# Reshaping an antibody interface against an anti-sigma regulatory factor

The starting design is an antibody Fv lying across several helices and neighbouring loops of an anti-sigma regulatory factor (a Ser/Thr protein kinase) from Geodermatophilaceae. All structures and outcomes here are predictions from a structural model, plausible but untested by experiment.

Target: MLDDSWPQKSPPGLRGDVWQWDLSSVAQLPTVRADLRRVLGDAPAVDTDESFEERFLLAFEELASNGLRHGGRPVRARVTATGDGWLIDVSDSLTERPPQPAIGRDPAQGGLGLLLTARLTSAHGWHVTAGRKHVWACCR

Starting design: VH: QVQLVQSGAEVKKPGASVKVSCKAFGYTNLDFFIHWVRQAPGQGLEWVGWIFIAGGPPRYAQKFQGRVTMTRDTSISTAYMELSRLRSDDTAVYYCARADIEPPSMLDSWGQGTMVTVSS VL: DIQMTQSPSSVSASVGDRVTIACQASQYIKRALNWYQQRPGKAPQLLIYKASSLYSGVPSRFSGSGSGTDFTLTINSLQPEDFATYYCQQGYEYPLTFGGGTKLEIK

A model of the two together, with the target as the first chain:
């Protein structure tokens, strides 16, 4: 039985360099992806291989797309480089709408595509703070 | 060893739809992708899209957006690809291929292929 | 989209020969490059991933190299079962794309 939950909890209190994007449409994602590749290349203390980059970018795109499809504006994406990994945090204004993974549903319906992110990352969750819903995942 | 078994050959007329199945065996968990890749006769390989078996929306190559639908039935570990508004240039062998999450783009097991022929 | 260009499109060789096949990406893809073998009438099979890593069960006569935009597949001491078509594939961005293939024929 696969774990399909997305727990309500705060991310680890990690410190490190932070990058942020305000997102208004999925059309921005190619540009943000290019920025992220530069970010991953510019963090020499965290040596990443191609397999990690592939998983990270896919997880980021799923969280960002999920926020854009199902969240309330403004949608914001943050990436934090920590000493032992990366934190992705996508926030939106619909605090009353918890993230819900879609299992076995018609993919054309669009659900929260969070199951893929959960499987691609080492930790994940969501929480509400300062009037915003944050959906987050850690990659190592 | 993951093994993929696909449904049999199909002959269709232009404008019809086809749905190809891909059943997985020998996996230990559902944390894998099924990619669909096609090969027109005498031609190379073309990526159509993928679906993650445990859940979530599929991703399609832009060329097929609007004509392809990928679905899954996790109870029987089966992925499906449906291509609509078929044209003669959709004639190809359609492969399903598996990737786990490290990395998602490494196609380490392939189905036997399903020949789809579109003719008037 | 990233275009993958393979050369040569075909090559004739004898058993025991060393064969090198080239693959060039239209942009930087780091080492996100896989190689597949497709025997006539069969599905492709994975040979090499991450440009140079040998997939489980693949004979050591196969090797891959390269980074960035230029990659090679080398077959040392060609065997009868190696006569097939070889494809490179980038895993750097979607859509995933393949080279046009290199057909290896018996001389």
């Amino acid at each position: 039985m696969l774990d399909d939950s997305w727990p309500q909890k705060s991310p680890p209190g990690l410190r490190g360099d932070v990058w942020q994007w305000d997102l208004s449409s999925v059309a921005q994602l190619p540009t943000v992806r290019a920025d992220l590749r530069r970010v991953l290349g510019d963090a020499p203390a965290v040596d990443t291989d191609e397999s990690f980059e592939e998983r990270f970018l896919l997880a980021f795109e799923e969280l960002a797309s999920n926020g854009l499809r199902h969240g309330g504006r403004p949608v914001r994406a943050r990436v934090t480089a920590t000493g032992d990994g990366w934190l992705i945090d996508v926030s939106d204004s619909l605090t009353e709408r918890p993230p819900q993974p879609a299992i076995g549903r018609d993919p054309a319906q669009g659900g929260l595509g969070l199951l893929l992110t959960a499987r691609l990352t080492s930790a994940h969750g969501w929480h509400v703070t300062a009037g915003r819903k944050h959906v987050w995942a850690c990659c190592r | 060893q993951v093994q993929l078994v696909q449904s049999g050959a199909e002959v269709k007329k232009p404008g019809a739809s086809v749905k190809v199945s891909c059943k997985a065996f020998g996996y230990t968990n559902l944390d894998f992708f099924i990619h669909w890749v096609r090969q027109a006769p005498g031609q190379g390989l073309e990526w159509v899209g993928w679906i993650f078996i445990a859940g979530g929306p599929p991703r399609y190559a832009q060329k097929f957006q609007g004509r392809v639908t990928m679905t899954r039935d996790t109870s029987i570990s089966t992925a499906y690809m449906e291509l609509s508004r078929l044209r003669s240039d959709d004639t190809a062998v359609y492969y399903c291929a598996r990737a786990d999450i490290e990395p998602p783009s490494m196609l380490d097991s392939w189905g036997q292929g399903t020949m789809v022929t579109v003719s008037s | 989209d990233i275009q993958m260009t393979q050369s040569p499109s075909s090559v004739s060789a004898s058993v025991g020969d060393r064969v090198t096949i080239a693959c060039q990406a239209s942009q930087y893809i780091k080492r996100a490059l896989n190689w597949y073998q497709q025997r006539p009438g069969k599905a492709p099979q994975l040979l090499i991933y991450k440009a140079s890593s040998l997939y489980s069960g693949v004979p050591s006569r196969f090797s891959g190299s390269g980074s960035g935009t230029d990659f090679t597949l080398t077959i040392n001491s060609l065997q009868p079962e190696d006569f097939a078509t070889y494809y490179c594939q980038q895993g750097y961005e979607y859509p995933l794309t393949f080279g046009g293939g290199t057909k290896l024929e018996i001389k």

Numbering is sequential along each chain. Antibody residues are marked VH or VL, and unmarked residues belong to the target.

On one side, VH Phe33, VH Trp50 and VH Phe52 gather around target Leu116, while VH Asp31 pairs with Arg119. CDR-H3 follows the helix carrying Glu54 and Arg55. VL meets the acidic Asp49, Glu50 and Glu53 and the basic Arg33 and Arg37. Each variant is built on the running best, initially this design, and its substitutions carry forward only if it ranks better.

## 1. VH p.Asp31Tyr + VL p.Lys30Gly

Predicted affinity falls sharply. These CDR-H1 and CDR-L1 substitutions remove salt bridges to Arg119 and Glu53 respectively, and glycine also gives up the side chain resting on Glu50. The Fv can no longer be placed reliably, plausibly because it loses both charge pairs at once.

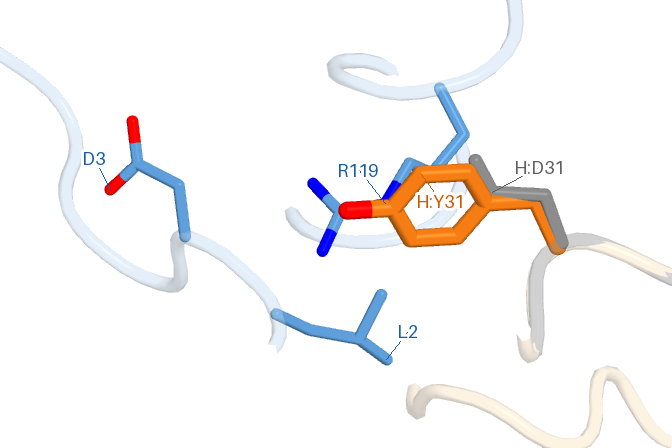
VH p.Asp31Tyr is overlaid on the earlier pose near Leu2, Asp3 and Arg119, with the old side chain gray, the new one orange and target residues blue. These views use one predicted model apiece and draw its polar contacts as dashes; the description keeps to bonds found in a majority of the models.

## 2. VH p.Phe33Trp + VH p.Pro57Tyr

This variant ranks far worse. The original CDR-H1 phenylalanine lies against Leu116 and the CDR-H2 proline against loop residue Gly113. Larger rings may crowd either spot, but no dependable pose emerges to show which.

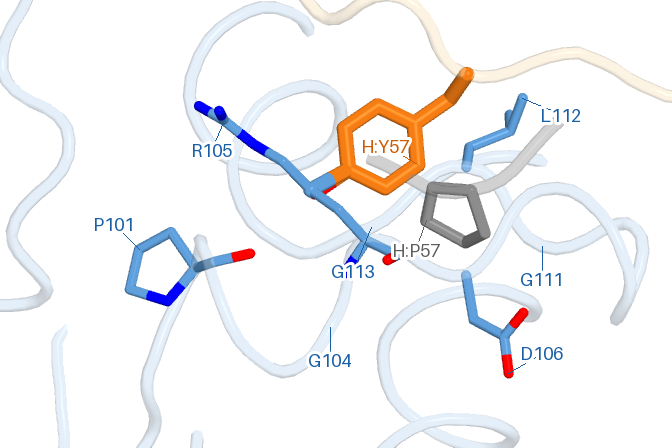
VH p.Pro57Tyr is shown with target Arg105, Gly111, Leu112 and Gly113.

## 3. VH p.Ala54Glu + VL p.Glu93Asp

Predicted affinity is essentially unchanged. Both original residues only graze the target. The new CDR-H2 glutamate contacts Leu115 and pairs with Arg119, while the CDR-L3 aspartate pairs with Arg33. Elsewhere, VH Pro58 leaves Pro107. The added salt bridges may only just repay the cost of stripping water from their charges.

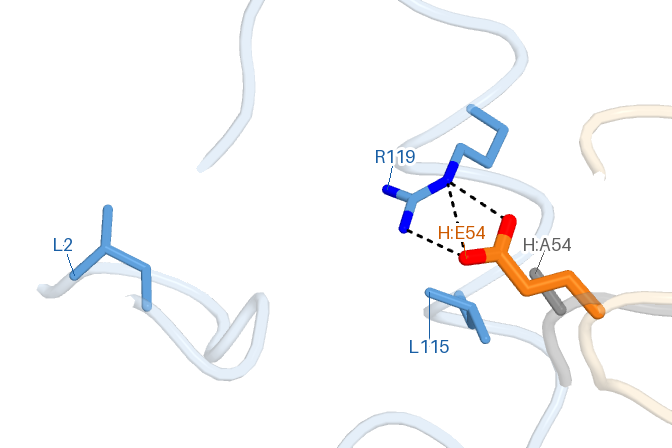
VH p.Ala54Glu appears beside target Leu2, Leu115 and Arg119.

## 4. VH p.Leu30Gly + VL p.Tyr94Val

The pair is predicted to bind worse. In CDR-L3, valine loses the tyrosine's faint contact with Glu54 and Leu58. VH Pro104 also leaves Leu58, and VH Glu102 gains contact with Ser51 but approaches the like-charged Asp49. VH position 30 has no lasting target contact either way, so any effect there is probably through loop shape.

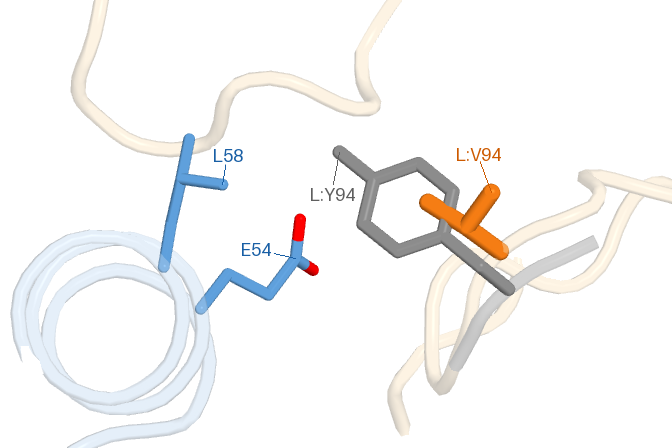
VL p.Tyr94Val is drawn with target Glu54 and Leu58.

## 5. VH p.Ile101Tyr + VH p.Pro104Arg

This combination is far inferior by the score. In the running best, the CDR-H3 isoleucine meets Leu120 and the proline nestles against Glu54, Arg55 and Leu58. The variant has no reliable placement. Both replacements may be too large, and arginine could also be repelled by Arg55.

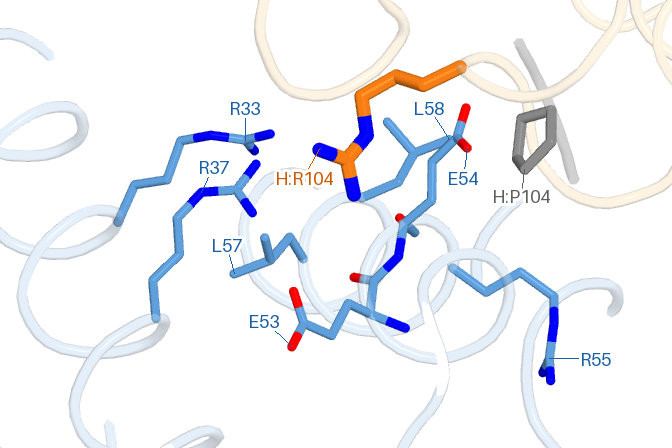
VH p.Pro104Arg is overlaid on the earlier pose near target Glu54, Arg55 and Leu58.

## 6. VH p.Pro104Tyr + VL p.Arg31Lys

Predicted affinity falls steeply. The CDR-L1 arginine rests on Glu50 and hydrogen-bonds to it through its backbone, which lysine could in principle also do. A large ring replacing the CDR-H3 proline against the helix seems the likelier problem, though the pose is uncertain and the effects cannot be separated.

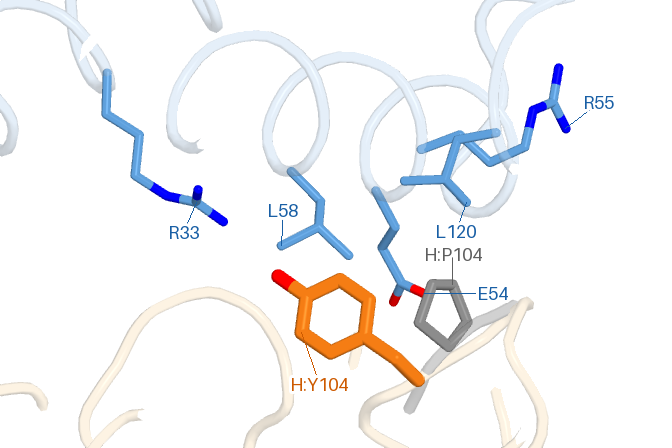
VH p.Pro104Tyr is shown among target Glu54, Arg55, Leu58 and Leu120.

## 7. VH p.Phe52Tyr + VH p.Pro104Tyr

The result ranks far worse. Tyrosine at VH 104 again accompanies an unresolved pose, strengthening the suspicion of crowding. However, the CDR-H2 substitution adds a hydroxyl to a ring lying against Leu116 and Arg119, which could carry its own cost.

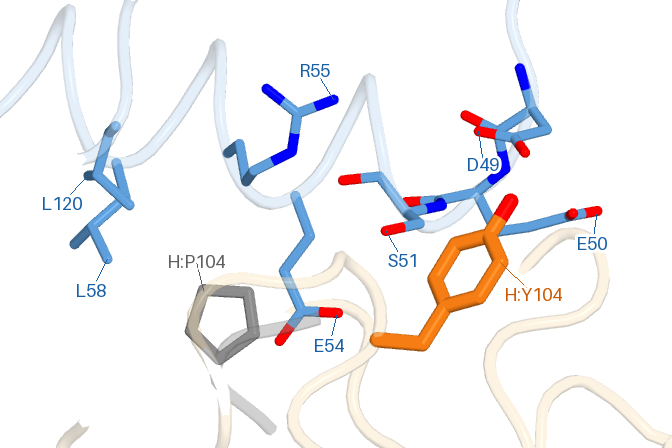
VH p.Pro104Tyr is laid onto the earlier pose beside target Ser51, Glu54, Arg55 and Leu58.

## 8. VL p.Gly91Ser + VL p.Glu93Arg

The ranking stays about level. In CDR-L3, serine brushes Glu54 just as glycine does. Arginine loses the glutamate's marginal contacts with Arg33 and Arg37, and VH Pro58 leaves Pro107. Tolerance of a charge reversal suggests that VL 93 contributes little.

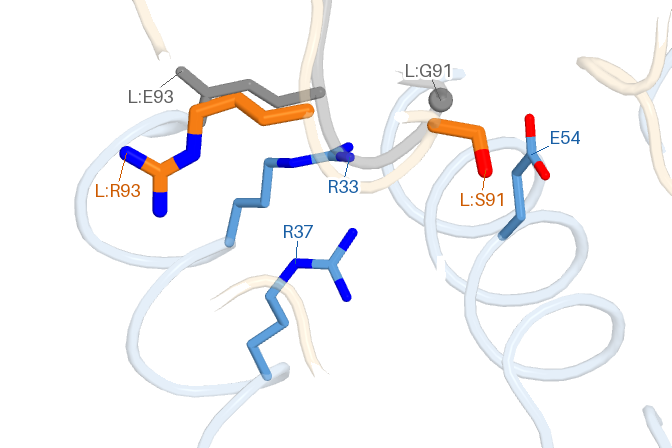
VL p.Gly91Ser + VL p.Glu93Arg appear with target Arg33, Arg37 and Glu54.

## 9. VH p.Trp50Val

This single substitution is predicted to bind far worse. The CDR-H2 tryptophan presses against Leu116, and with valine there is no convincing docked arrangement. Here the responsible position is clear. The likely reason is that valine cannot fill the indole's space in the aromatic cluster.

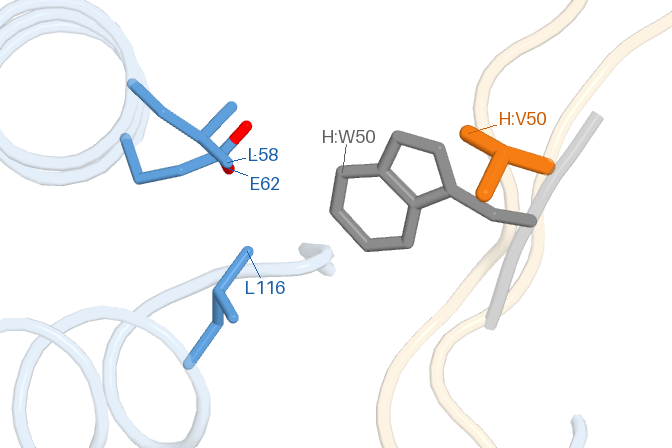
VH p.Trp50Val is drawn near target Leu58, Glu62 and Leu116.

## 10. VH p.Phe52Ala + VL p.Tyr94Phe

Predicted affinity falls a long way. Alanine removes the CDR-H2 ring covering Leu116 and Arg119, while phenylalanine removes a hydroxyl from a CDR-L3 residue skimming Glu54 and Leu58. The pose becomes unreliable. Lost aromatic packing is a natural explanation, although the hydroxyl may matter too.

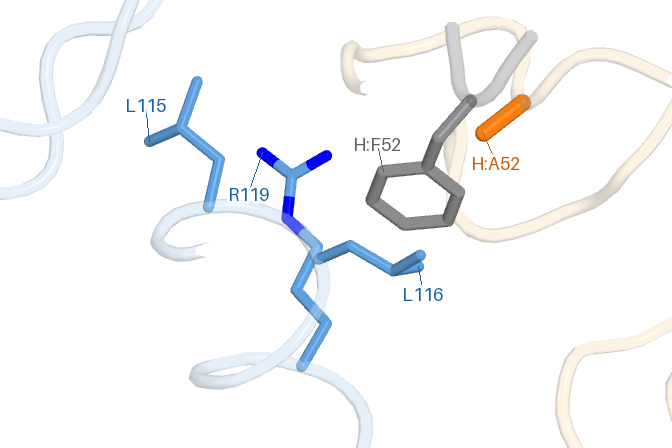
VH p.Phe52Ala is shown beside target Leu115, Leu116 and Arg119.

## 11. VL p.Tyr92Trp + VL p.Glu93Tyr

By the score, this variant is far inferior. VL Tyr92 in CDR-L3 lies against Arg37 and hydrogen-bonds to it, while its backbone bonds to both Arg33 and Arg37. Its neighbour hardly engages either. Losing that hydroxyl or fitting two bulky rings together may explain why no trustworthy pose remains.

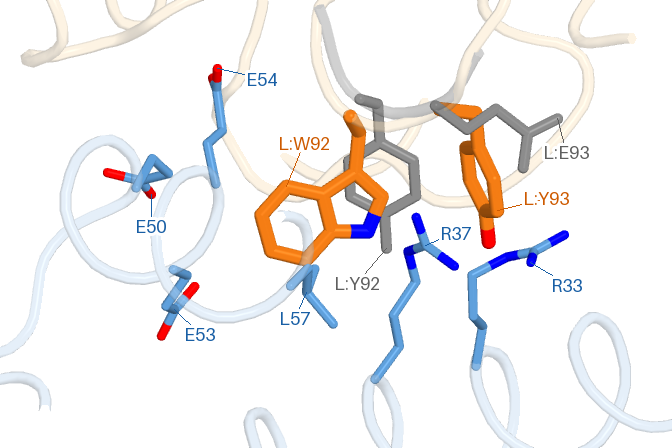
VL p.Tyr92Trp + VL p.Glu93Tyr are drawn with target Arg33, Arg37, Glu50 and Glu53.

## 12. VH p.Ser105Pro + VL p.Arg31Trp

The pair ranks much worse. The CDR-H3 serine bonds to Glu54 through both side chain and backbone, whereas proline has neither a hydroxyl nor a backbone NH. Tryptophan removes a CDR-L1 positive charge beside Glu50. Either change could account for the Fv's uncertain placement.

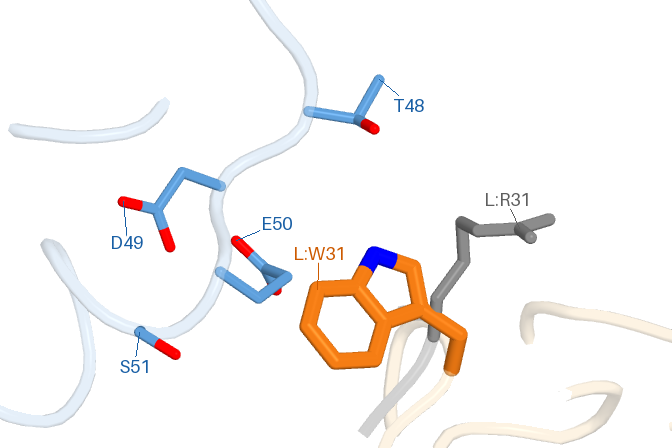
VL p.Arg31Trp appears near target Thr48, Asp49, Glu50 and Ser51.

## 13. VH p.Ile101Leu + VH p.Pro104Ile

Predicted affinity rises, and this becomes the running best. In CDR-H3, VH Ile104 keeps the proline's contact with Glu54 and adds a backbone hydrogen bond to it, while giving up Arg55 and Leu58. VH Leu101 trades firm contact with Leu120 for light touches on it, Ser51, Arg55 and Arg119. VH Pro58 leaves Pro107.

Freeing a backbone NH may outweigh the lost packing. Arginine and tyrosine also provide one, however, so side-chain fit or the accompanying substitutions presumably matter as well.

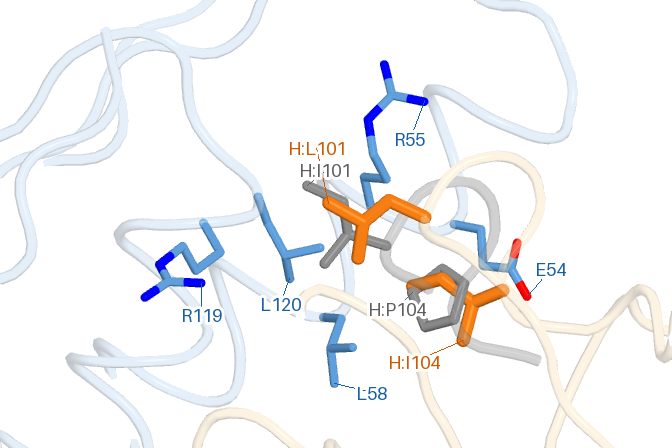
VH p.Ile101Leu + VH p.Pro104Ile are shown with target Glu54, Arg55, Leu58, Arg119 and Leu120.

## 14. VH p.Ala54Leu

Predicted binding holds about steady, so the substitution is not kept. Where the CDR-H2 alanine grazes Arg119, leucine reaches Leu2, but VL Tyr92 loses a hydrogen bond to Arg37. As with glutamate here, extra contact brings no clear benefit.

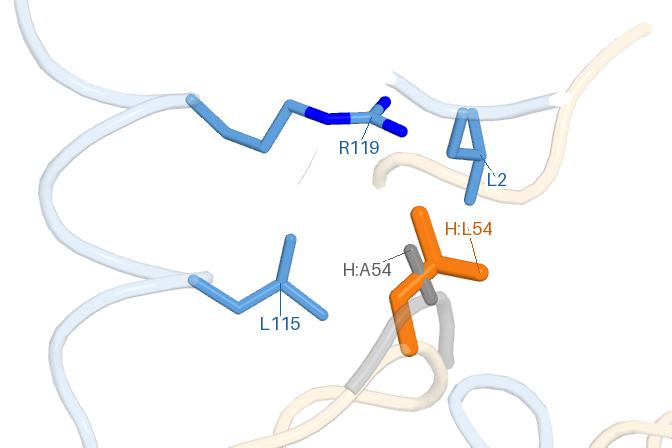
VH p.Ala54Leu is drawn beside target Leu2, Leu115 and Arg119.

## 15. VH p.Arg59Tyr + VH p.Leu101Trp

This variant ranks worse than the running best. The CDR-H3 tryptophan settles against Leu116, Arg119 and Leu120, but the CDR-H2 tyrosine reduces a salt bridge with Glu61 to a glancing contact.

Hydrogen bonds appear from VH Glu102 to Ser51 and from VL Tyr94 to Glu54. Meanwhile, VH Phe33 leaves Leu116, VH Ser105 loses a bond to Glu54, and VL Lys50 parts from Asp49. The new interactions apparently fail to repay those displaced.

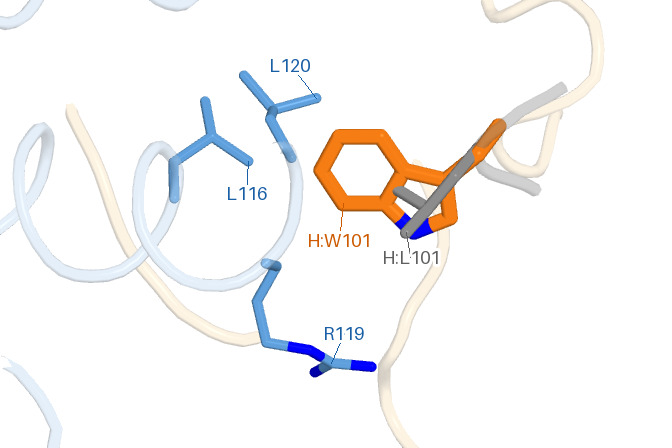
VH p.Leu101Trp appears with target Leu116, Arg119 and Leu120.

## 16. VH p.Gly55Asp + VH p.Pro58Ala

Superior by the score, this CDR-H2 pair joins the running best. Where glycine only brushes Leu115, aspartate rests against it and hydrogen-bonds to the backbone of Leu115 and Leu116. These lie near the start of a helix, where exposed NH groups generally suit a carboxylate.

Alanine lightly meets Gly111, whereas the proline has no stable contact. The pose shifts, bringing VH Pro57 onto Leu116 and separating VH Phe52 from Arg119 and VL Lys50 from Asp49. Both the new bonds and a freer backbone may contribute.

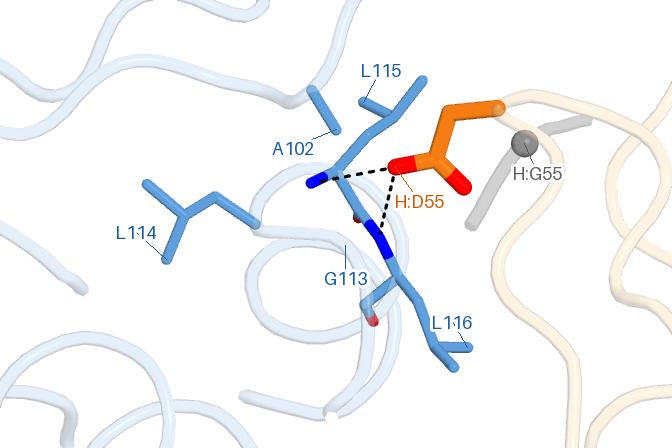
VH p.Gly55Asp is shown near target Gly113, Leu114, Leu115 and Leu116.

## 17. VH p.Pro57Ser

The variant is predicted to bind better and is carried forward. Serine preserves the CDR-H2 proline's contacts with Leu112 and Leu116 and replaces packing against Gly113 with a hydrogen bond to its backbone.

The framework also engages: VH Tyr60 meets Gly110, VH Thr69 meets Ala108, and VH Gln65 bonds to the Gln109 backbone. VH Asp55 loses its bond to Leu115, and VH Ser105 its backbone bond to Glu54. A small polar residue probably lets this face settle more closely along the target loop.

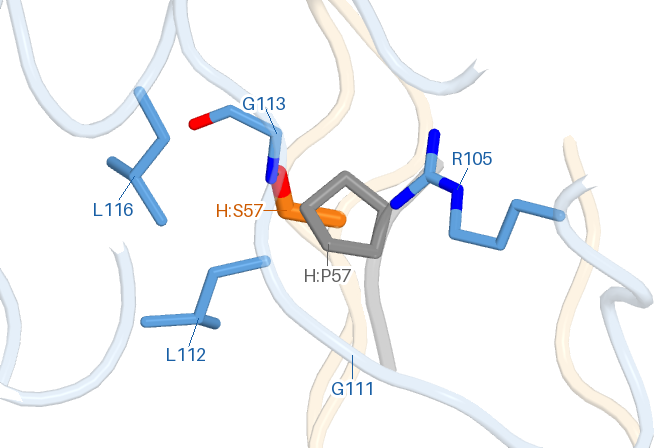
VH p.Pro57Ser is drawn with target Leu112, Gly113 and Leu116.

## The resulting design and what the target favors

The overall best is variant 17, carrying VH p.Gly55Asp + p.Pro57Ser + p.Pro58Ala + p.Ile101Leu + p.Pro104Ile with VL unchanged. It ranks far better than the start, though its predicted interface is only moderately confident.

Final design: VH: QVQLVQSGAEVKKPGASVKVSCKAFGYTNLDFFIHWVRQAPGQGLEWVGWIFIADGSARYAQKFQGRVTMTRDTSISTAYMELSRLRSDDTAVYYCARADLEPISMLDSWGQGTMVTVSS VL: DIQMTQSPSSVSASVGDRVTIACQASQYIKRALNWYQQRPGKAPQLLIYKASSLYSGVPSRFSGSGSGTDFTLTINSLQPEDFATYYCQQGYEYPLTFGGGTKLEIK

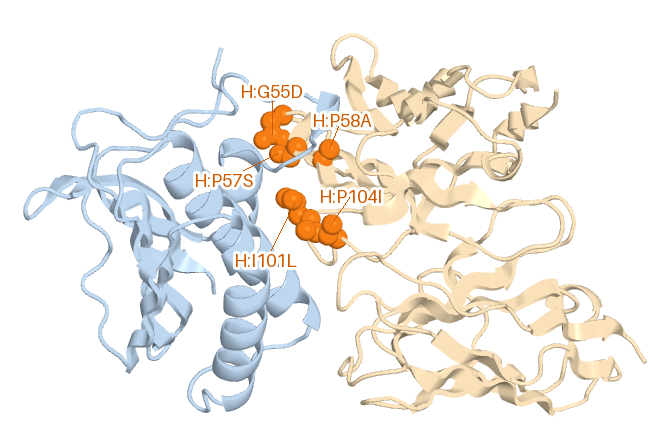
The whole final complex shows the target in pale blue, the binder in pale orange and side chains differing from the start as orange spheres.

The predictions favor an aromatic cluster around Leu116, most clearly VH Trp50, alongside VH Phe33 and VH Phe52. Next to it, they favor small polar side chains that reach the target backbone: serine at VH 57, supported on its own, and aspartate at VH 55, supported together with alanine at VH 58. In CDR-H3, they prefer aliphatic residues at VH 101 and VH 104, with the VH Ile104 backbone and VH Ser105 hydroxyl bonding to Glu54.

Paired substitutions also suggest keeping VL Tyr92 against Arg37 and the salt bridges from VH Asp31 to Arg119, VH Arg59 to Glu61 and VL Lys30 to Glu53. Extra contacts at VH 54 or VL 93 bring little predicted gain. The predictions argue against shrinking the central aromatics, removing those charge pairs, or crowding CDR-H3 with large rings or arginine.